Side-chain replacements in a nanobody against a Massilia lysozyme inhibitor

The starting design was a nanobody of 126 residues, modelled against strands and neighbouring loops of a lysozyme inhibitor from Massilia. All structures and effects here came from computation, not from experiment.

The target sequence: MAAATCSLLPAGAESLCAPHEPVVFACHVGTKIVSLCRPAEGEGVLSYRFGRPAALEMRYPEPGRPVRSAFTVSTLPLVGGGETTVAFERGGYTYTVYSRVARGADGATPEFEDGLLVKRRGKVVSKLRCEDGGEGFREPVAEWKMK

The starting nanobody: EVQLVESGGGLVQPGGSLRLSCAASGRISSNANMAWYRQAPGKGRELVAGIFADGLTDYADSVKGRFTISRDNAKNTLYLQMNSLRPEDTAVYYCVAQEFPGGSSSGETFLGKRYWGQGTLVTVSS

A model of the two together, with the target as the first chain:
Amino acid sequence: MAAATCSLLPAGAESLCAPHEPVVFACHVGTKIVSLCRPAEGEGVLSYRFGRPAALEMRYPEPGRPVRSAFTVSTLPLVGGGETTVAFERGGYTYTVYSRVARGADGATPEFEDGLLVKRRGKVVSKLRCEDGGEGFREPVAEWKMK
Amino acid sequence: EVQLVESGGGLVQPGGSLRLSCAASGRISSNANMAWYRQAPGKGRELVAGIFADGLTDYADSVKGRFTISRDNAKNTLYLQMNSLRPEDTAVYYCVAQEFPGGSSSGETFLGKRYWGQGTLVTVSS
């Protein structure tokens, strides 16, 4: 019984990307994982994945249903840093994967945060913060969109 | 690629002092925001002290007056001087760095990758 061995992997979040897919973003939110994956080469789009390693709950765009300009990428300057987001819309919801550094709630100490924000009609319905010390976006995502 | 390597942790009695170092290998700009986080057993990571790209520093309330963060840009090294240590300071201490968003060749700005060290254990126990 090797129940503890999976948690001994090196630093860096486990991901829901296929073995040959570069991982653009990955982090744990409780027992689930948020991932953004890209194709190994050339053509294709960024792929969002959410769920457990053995039980994927959501994939966007869905296989066989390509979506032109599926993701919106933005970077917002903030006091003491900035925030980069990758967002898409599905079923009346907006899903935003974000990475940020900014002055904390006290306006002083920098805070580093990755996560997933889900909105419906402009209202937050879920905010999941990465718990594993996330690595932000591992590649410059703005260049992806310009392809 | 940047790696952050912490050192300086150890066992110390209450009231003692330790100095943590975080050496960056590879290129990291003086514009990076850097900080120390810590994680006690069974708890989440919490921010301890930070240094902004402009050199301003600040601290979690629990360590103000006892801890001092500093950075030596010539040596690419972040420090945390910890004085008057208490048992509740026992934790693994992590260094983190993320570069302030800069322009790409296309003129767009993006937040750089965030790097974490492996951690160094500090135990405060009599």

Numbering ran sequentially along each chain, not by an antibody scheme. The binder surrounded target Phe112 with Asn33 and Ala35 from CDR1, Tyr37 from the framework, and Val96, Gln98 and Arg114 from CDR3. Its CDR2 lay against target Gly80, Arg103 and Pro110, while the long CDR3 reached across to target Thr75 and Arg138.

1. The first design carried N33V. Binder Asn33 had hydrogen-bonded to the backbone of target Gly80 and touched target Val101 and Phe112. Here N33V raised predicted binding, and the design became the parent sequence. Valine gave up that hydrogen bond, and others were lost elsewhere, but it rested against target Val101, Pro110 and Phe112. A small nonpolar side chain probably suited this greasy patch better than an amide.

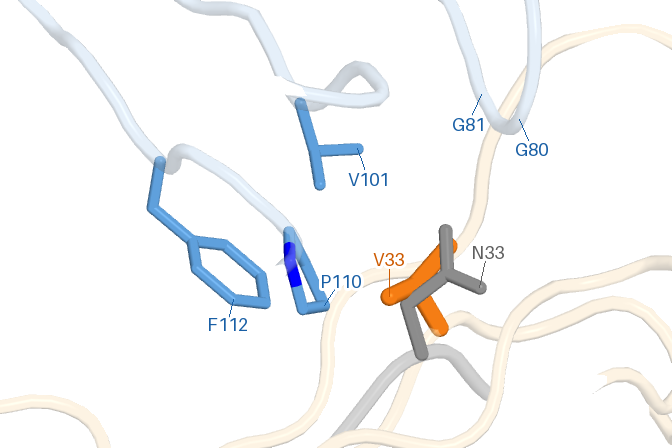
N33V beside target Gly80, Val101, Pro110 and Phe112, with the old side chain in gray, the new one in orange and the target in blue. Only one of the repeated predictions is pictured each time, with dashes for its possible hydrogen bonds; a bond that most other predictions lack is treated as absent in the text.

2. The next design combined F52I and G112A. Binder Phe52 had touched target Gly80, Arg103, Thr109 and Pro110, while binder Gly112 had only grazed target Thr84, Ser99 and the loop around Gly136. In comparison to the parent sequence, this binder showed a loss of predicted affinity. Ile52 traded target Thr109 for Phe112, Ala112 met target Thr84, and the binder shifted, losing framework contacts. Either the missing ring or the added methyl group could have been responsible.

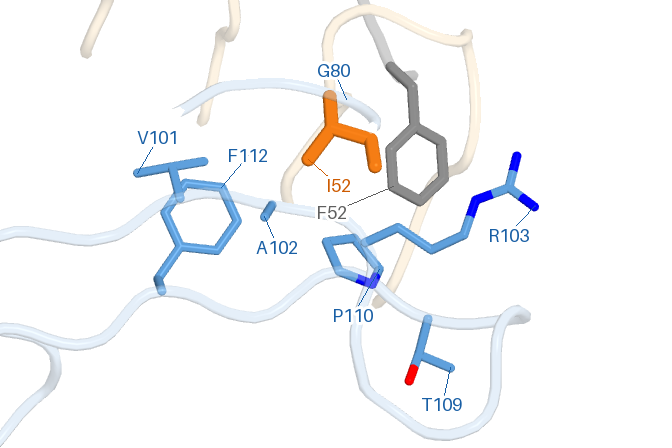
F52I with target Gly80, Arg103, Thr109, Pro110 and Phe112.

3. R114S replaced a heavily connected CDR3 residue. Binder Arg114 had formed a salt bridge with target Asp114, hydrogen-bonded to target Ser99 and the backbone of Arg100, Gly133 and Glu135, and leaned on target Phe112. When R114S was evaluated, the result was a far looser predicted binder than the parent sequence. It could not be placed reliably on the target. Serine presumably lacked the reach and charge to sustain that network.

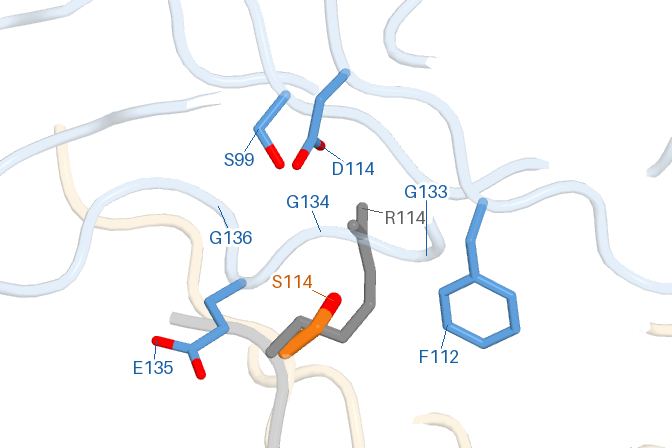
R114S laid onto the earlier design's pose, near target Ser99, Phe112, Asp114 and Glu135.

4. A35R came together with G112N. Binder Ala35 had sat against target Phe112, and binder Gly112 had made only glancing contacts. As a result of the pair, predicted affinity decreased. Arg35 still met target Phe112 and Asn112 brushed the strand around target Thr84, but the binder moved and its Tyr37 came off target Phe112. Crowding at either formerly small position was a plausible cause.

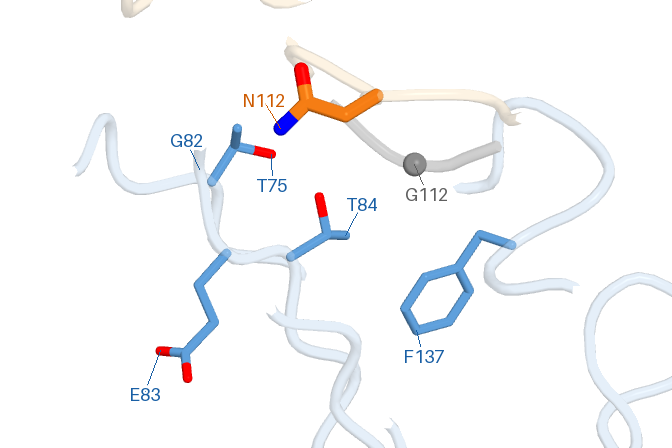
G112N with target Thr75, Gly82, Glu83, Thr84 and Phe137.

5. T109L and F110Y altered neighbours in CDR3. Binder Thr109 had no lasting contact in the parent sequence, and binder Phe110 had touched target Pro140 and Val141. Here the replacements raised predicted binding, and both were carried forward. Leu109 lay against target Thr75 and hydrogen-bonded to it through its own backbone, Tyr110 kept target Pro140, and binder Leu111 regained target Val101. The loop may have been better seated, though neither replacement could be credited alone.

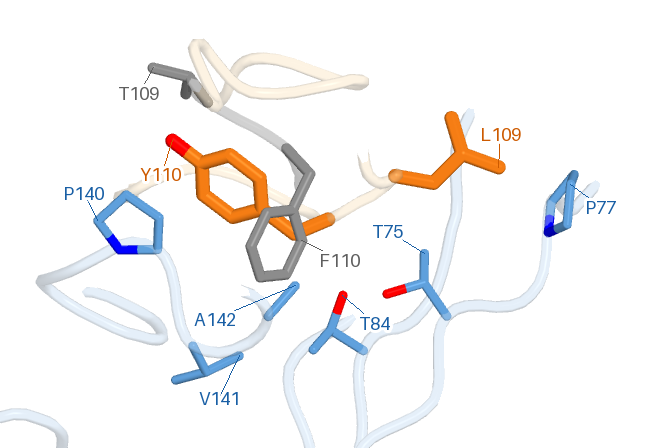
T109L and F110Y with target Thr75, Pro140 and Val141.

6. K113E reversed a charge in CDR3, where binder Lys113 had lain along target Arg138. Compared with the parent sequence, the binder carrying K113E showed a large loss of computed affinity. Glu113 scarcely reached target Arg138 and Pro140, and hydrogen bonds from binder Gln98 and Leu111 disappeared. Glutamate might have seemed a natural partner for arginine, but this target loop also held Glu135 and Glu139, so it may have favored a positive neighbour.

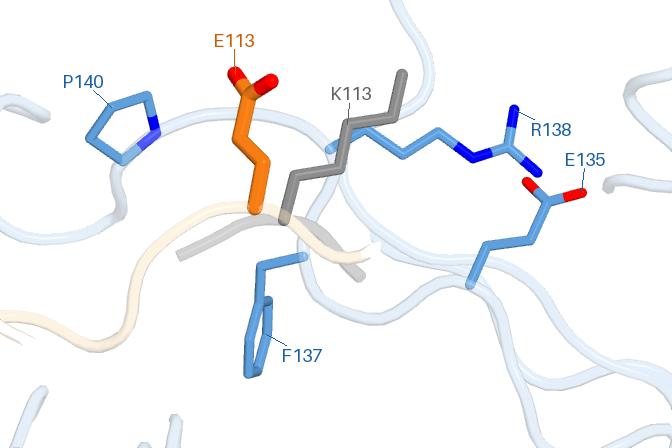
K113E with target Glu135, Phe137, Arg138 and Pro140.

7. A35F was paired with L56R. Binder Ala35 had touched target Phe112, while Leu56 in CDR2 had just brushed target Arg103. The pair was evaluated, and the resulting binder was predicted to be looser than the parent sequence. Phe35 reached target Pro110 and Phe112, Arg56 found no steady partner, and a shift took binder Val33 off target Val101 and Phe112. As with arginine earlier, bulk at position 35 may have displaced its neighbours, although it was never tested alone.

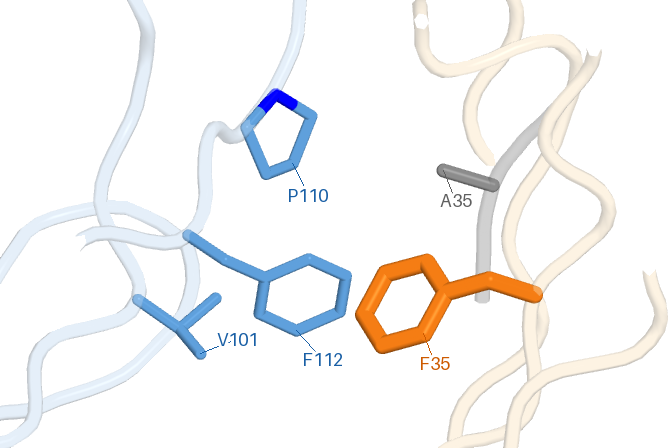
A35F with target Val101, Pro110 and Phe112.

8. R114Y put an aromatic ring where the binder's arginine had joined target Asp114, Ser99 and Phe112. As a result of R114Y, predicted affinity fell sharply. No dependable binding arrangement emerged. Tyrosine offered bulk and a hydroxyl group but could not form a salt bridge, suggesting that filling the space was not enough.

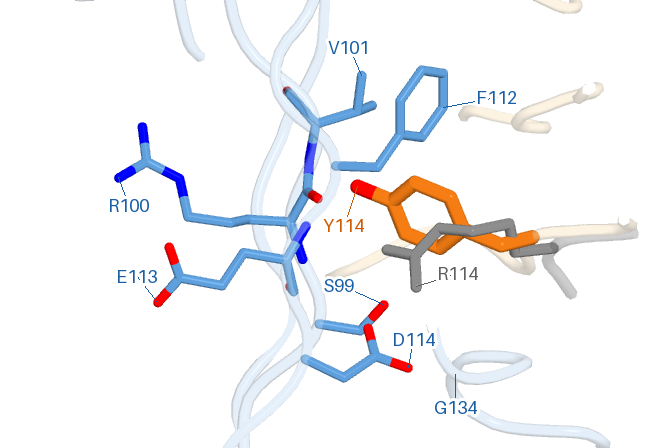
R114Y laid onto the earlier design's pose, near target Ser99, Arg100, Phe112 and Asp114.

9. S105R and E108I made CDR3 more positive. Binder Ser105 had hydrogen-bonded to Glu143 in a target helix, and binder Glu108 had touched the adjacent Ala142. Here the replacements lowered modelled binding. Arg105 held no steady contact, Ile108 merely grazed target Thr75, and binder Leu109 lost its hydrogen bond there. Letting go of the helix probably contributed, and arginine made no salt bridge to compensate.

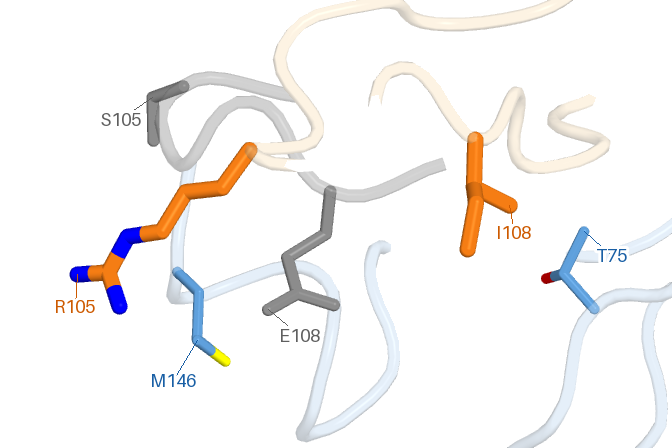
S105R and E108I, with the old binder laid onto the new pose and target Thr75 and Met146 drawn.

10. S105K was combined with R114N. Binder Ser105 had bonded to target Glu143, and binder Arg114 to target Asp114, Ser99 and nearby backbone. In comparison to the parent sequence, this design showed a large loss of predicted affinity. Its position on the target was uncertain. Earlier designs suggested that removing the arginine could suffice, leaving the effect of Lys105 unknown.

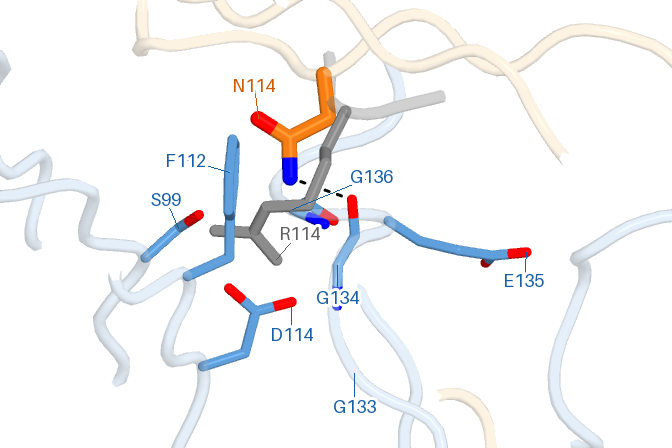
R114N with target Ser99, Phe112, Asp114 and Gly134.

11. F52Y and Q98L changed CDR2 and CDR3 together. Binder Phe52 had touched target Gly80, Arg103 and Pro110, while binder Gln98 had hydrogen-bonded to target Ser99 and touched target Phe112. On evaluation, the design was a far looser predicted binder than the parent sequence. The model was too uncertain to show new contacts. Leucine could not make glutamine's side-chain hydrogen bond, and tyrosine's hydroxyl may have fitted poorly, but the two effects were not separated.

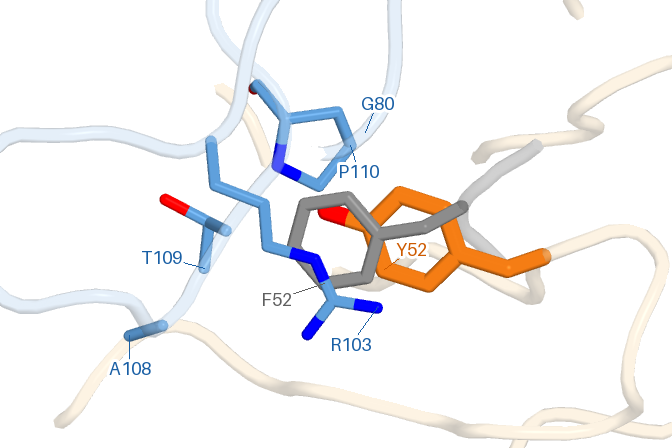
F52Y with target Gly80, Arg103, Ala108 and Pro110.

12. F100Y and K113Y placed two tyrosines in CDR3. Binder Phe100 had covered target Thr75, Pro77, Gly81 and Gly82, and binder Lys113 had touched target Arg138. As a result of these replacements, computed affinity decreased greatly. Both tyrosines made broader contacts, hydrogen-bonding to the backbone of target Gly82 and Arg138 respectively. However, the binder shifted, and its Val96, Gln98 and Leu109 each lost an interaction. The local gains may have cost the overall fit, and losing lysine's charge may again have mattered.

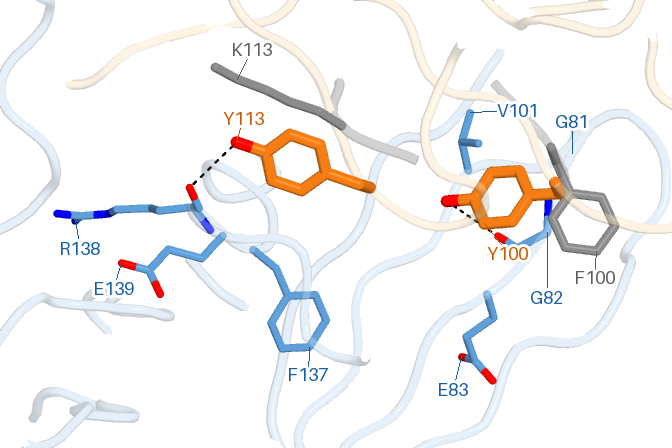
F100Y and K113Y with target Gly82, Val101, Phe137 and Arg138.

13. L111H accompanied R114K. Binder Leu111 had touched target Gly82, Ser99, Arg100 and Val101 and bonded through its backbone to target Thr84, while binder Arg114 had held its network around target Asp114. Here the pair lowered predicted binding. The pose shifted, and His111 moved to target Phe137, Glu139 and Pro140. Lys114 kept the salt bridge but lost the bonds to target Ser99 and Arg100. The retained charge might explain why this loss was milder than with the uncharged replacements of Arg114.

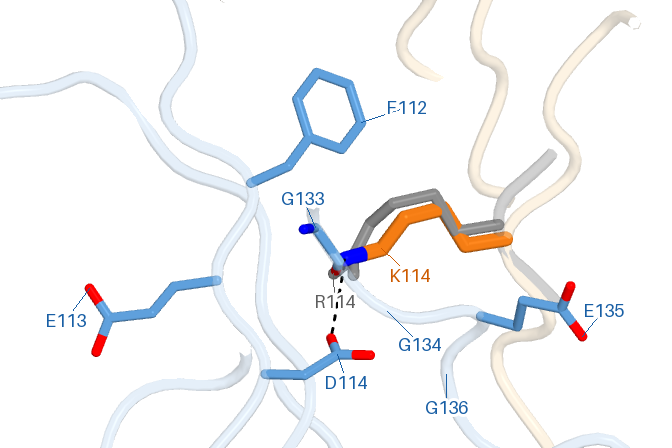
R114K with target Phe112, Asp114, Gly133 and Glu135.

14. E99R and L109F both lay in CDR3. Binder Glu99 had no steady target partner, and binder Leu109 had touched and hydrogen-bonded to target Thr75. Compared with the parent sequence, the binder carrying both showed a large gain in predicted affinity, and it became the new parent. Neither new residue held a steady target contact, so their own contacts did not explain the gain. Elsewhere, binder Gly112 formed a backbone bond with target Phe137, binder Gln98 reached target Val101, and binder Pro101 reached target Gly82, while binder Leu111 lost several interactions. The loop may have settled into a more favorable shape.

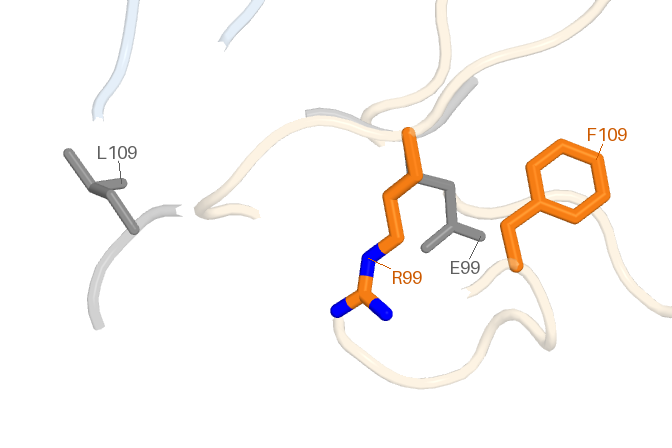
E99R and L109F, with the old binder laid onto the new pose and no target residue close enough to draw.

15. R114L introduced a nonpolar side chain where binder Arg114 had still engaged target Asp114, Ser99 and Phe112. When R114L was evaluated, the binder was predicted to be far looser than the parent sequence. It adopted a different pose, with Leu114 against target Leu76. Leucine apparently could not anchor it at the original, largely polar site.

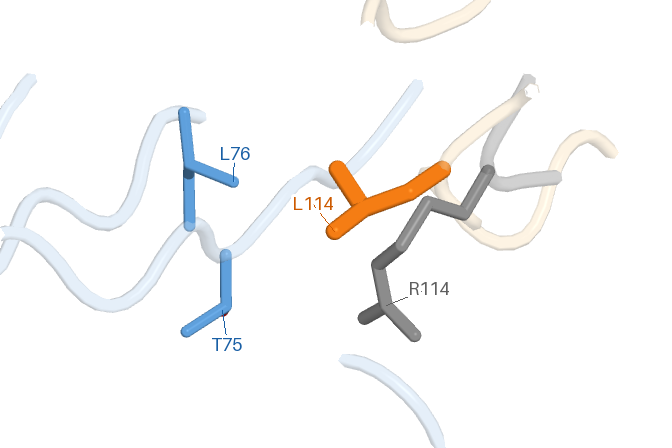
R114L near target Thr75 and Leu76, with the old binder laid onto the new pose.

16. V33I added one carbon to binder Val33, which had nestled among target Val101, Pro110 and Phe112. As a result of V33I, predicted affinity decreased. Isoleucine touched the same residues, so the contacts offered no explanation. The space may simply have fitted valine more comfortably.

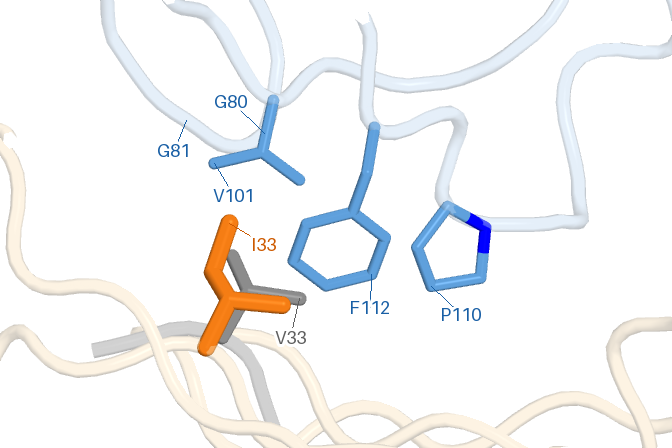
V33I with target Val101, Pro110 and Phe112.

17. G112A was joined with R114L. Binder Gly112 had bonded through its backbone to target Thr84 and Phe137, and binder Arg114 had paired with target Asp114. Here the replacements greatly lowered predicted binding. No trustworthy placement was found. R114L alone had already caused a large loss, so alanine's share could not be judged.

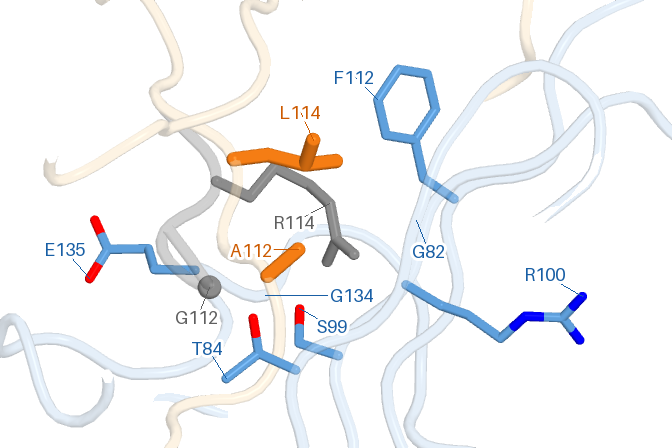
G112A and R114L laid onto the earlier design's pose, near target Thr84, Ser99, Phe112 and Glu135.

The best design overall was the fourteenth, which differed from the start by N33V, E99R, T109F and F110Y. It was predicted to bind far better than the starting design, with a confidently modelled interface.

Its sequence: EVQLVESGGGLVQPGGSLRLSCAASGRISSNAVMAWYRQAPGKGRELVAGIFADGLTDYADSVKGRFTISRDNAKNTLYLQMNSLRPEDTAVYYCVAQRFPGGSSSGEFYLGKRYWGQGTLVTVSS

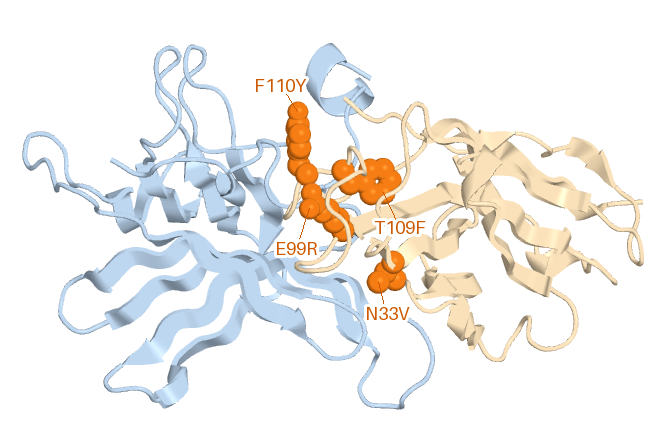
The whole final complex, with the target in pale blue, the binder in pale orange and the side chains that differ from the start as orange spheres.

Above all, the predictions favored arginine at binder position 114, where a long, positive side chain could pair with target Asp114 and hydrogen-bond to target Ser99 and nearby backbone. They also favored a snug, mostly nonpolar enclosure for target Phe112. Valine suited binder position 33 better than asparagine or isoleucine, alongside binder Ala35, Tyr37, Val96 and Gln98, which also bonded to target Ser99. Lysine was preferred at binder position 113, beside target Arg138.

On the weaker evidence of paired replacements, the predictions favored keeping the binder's Ala35 and Gly112 small and its Phe52 ring against target Arg103 and Pro110. They also favored Arg99, Phe109 and Tyr110 in CDR3, perhaps for the shape they gave the loop. They argued against removing the positive charge at binder position 114, reversing it at 113, or adding bulk that won local contacts while shifting the rest of the binder.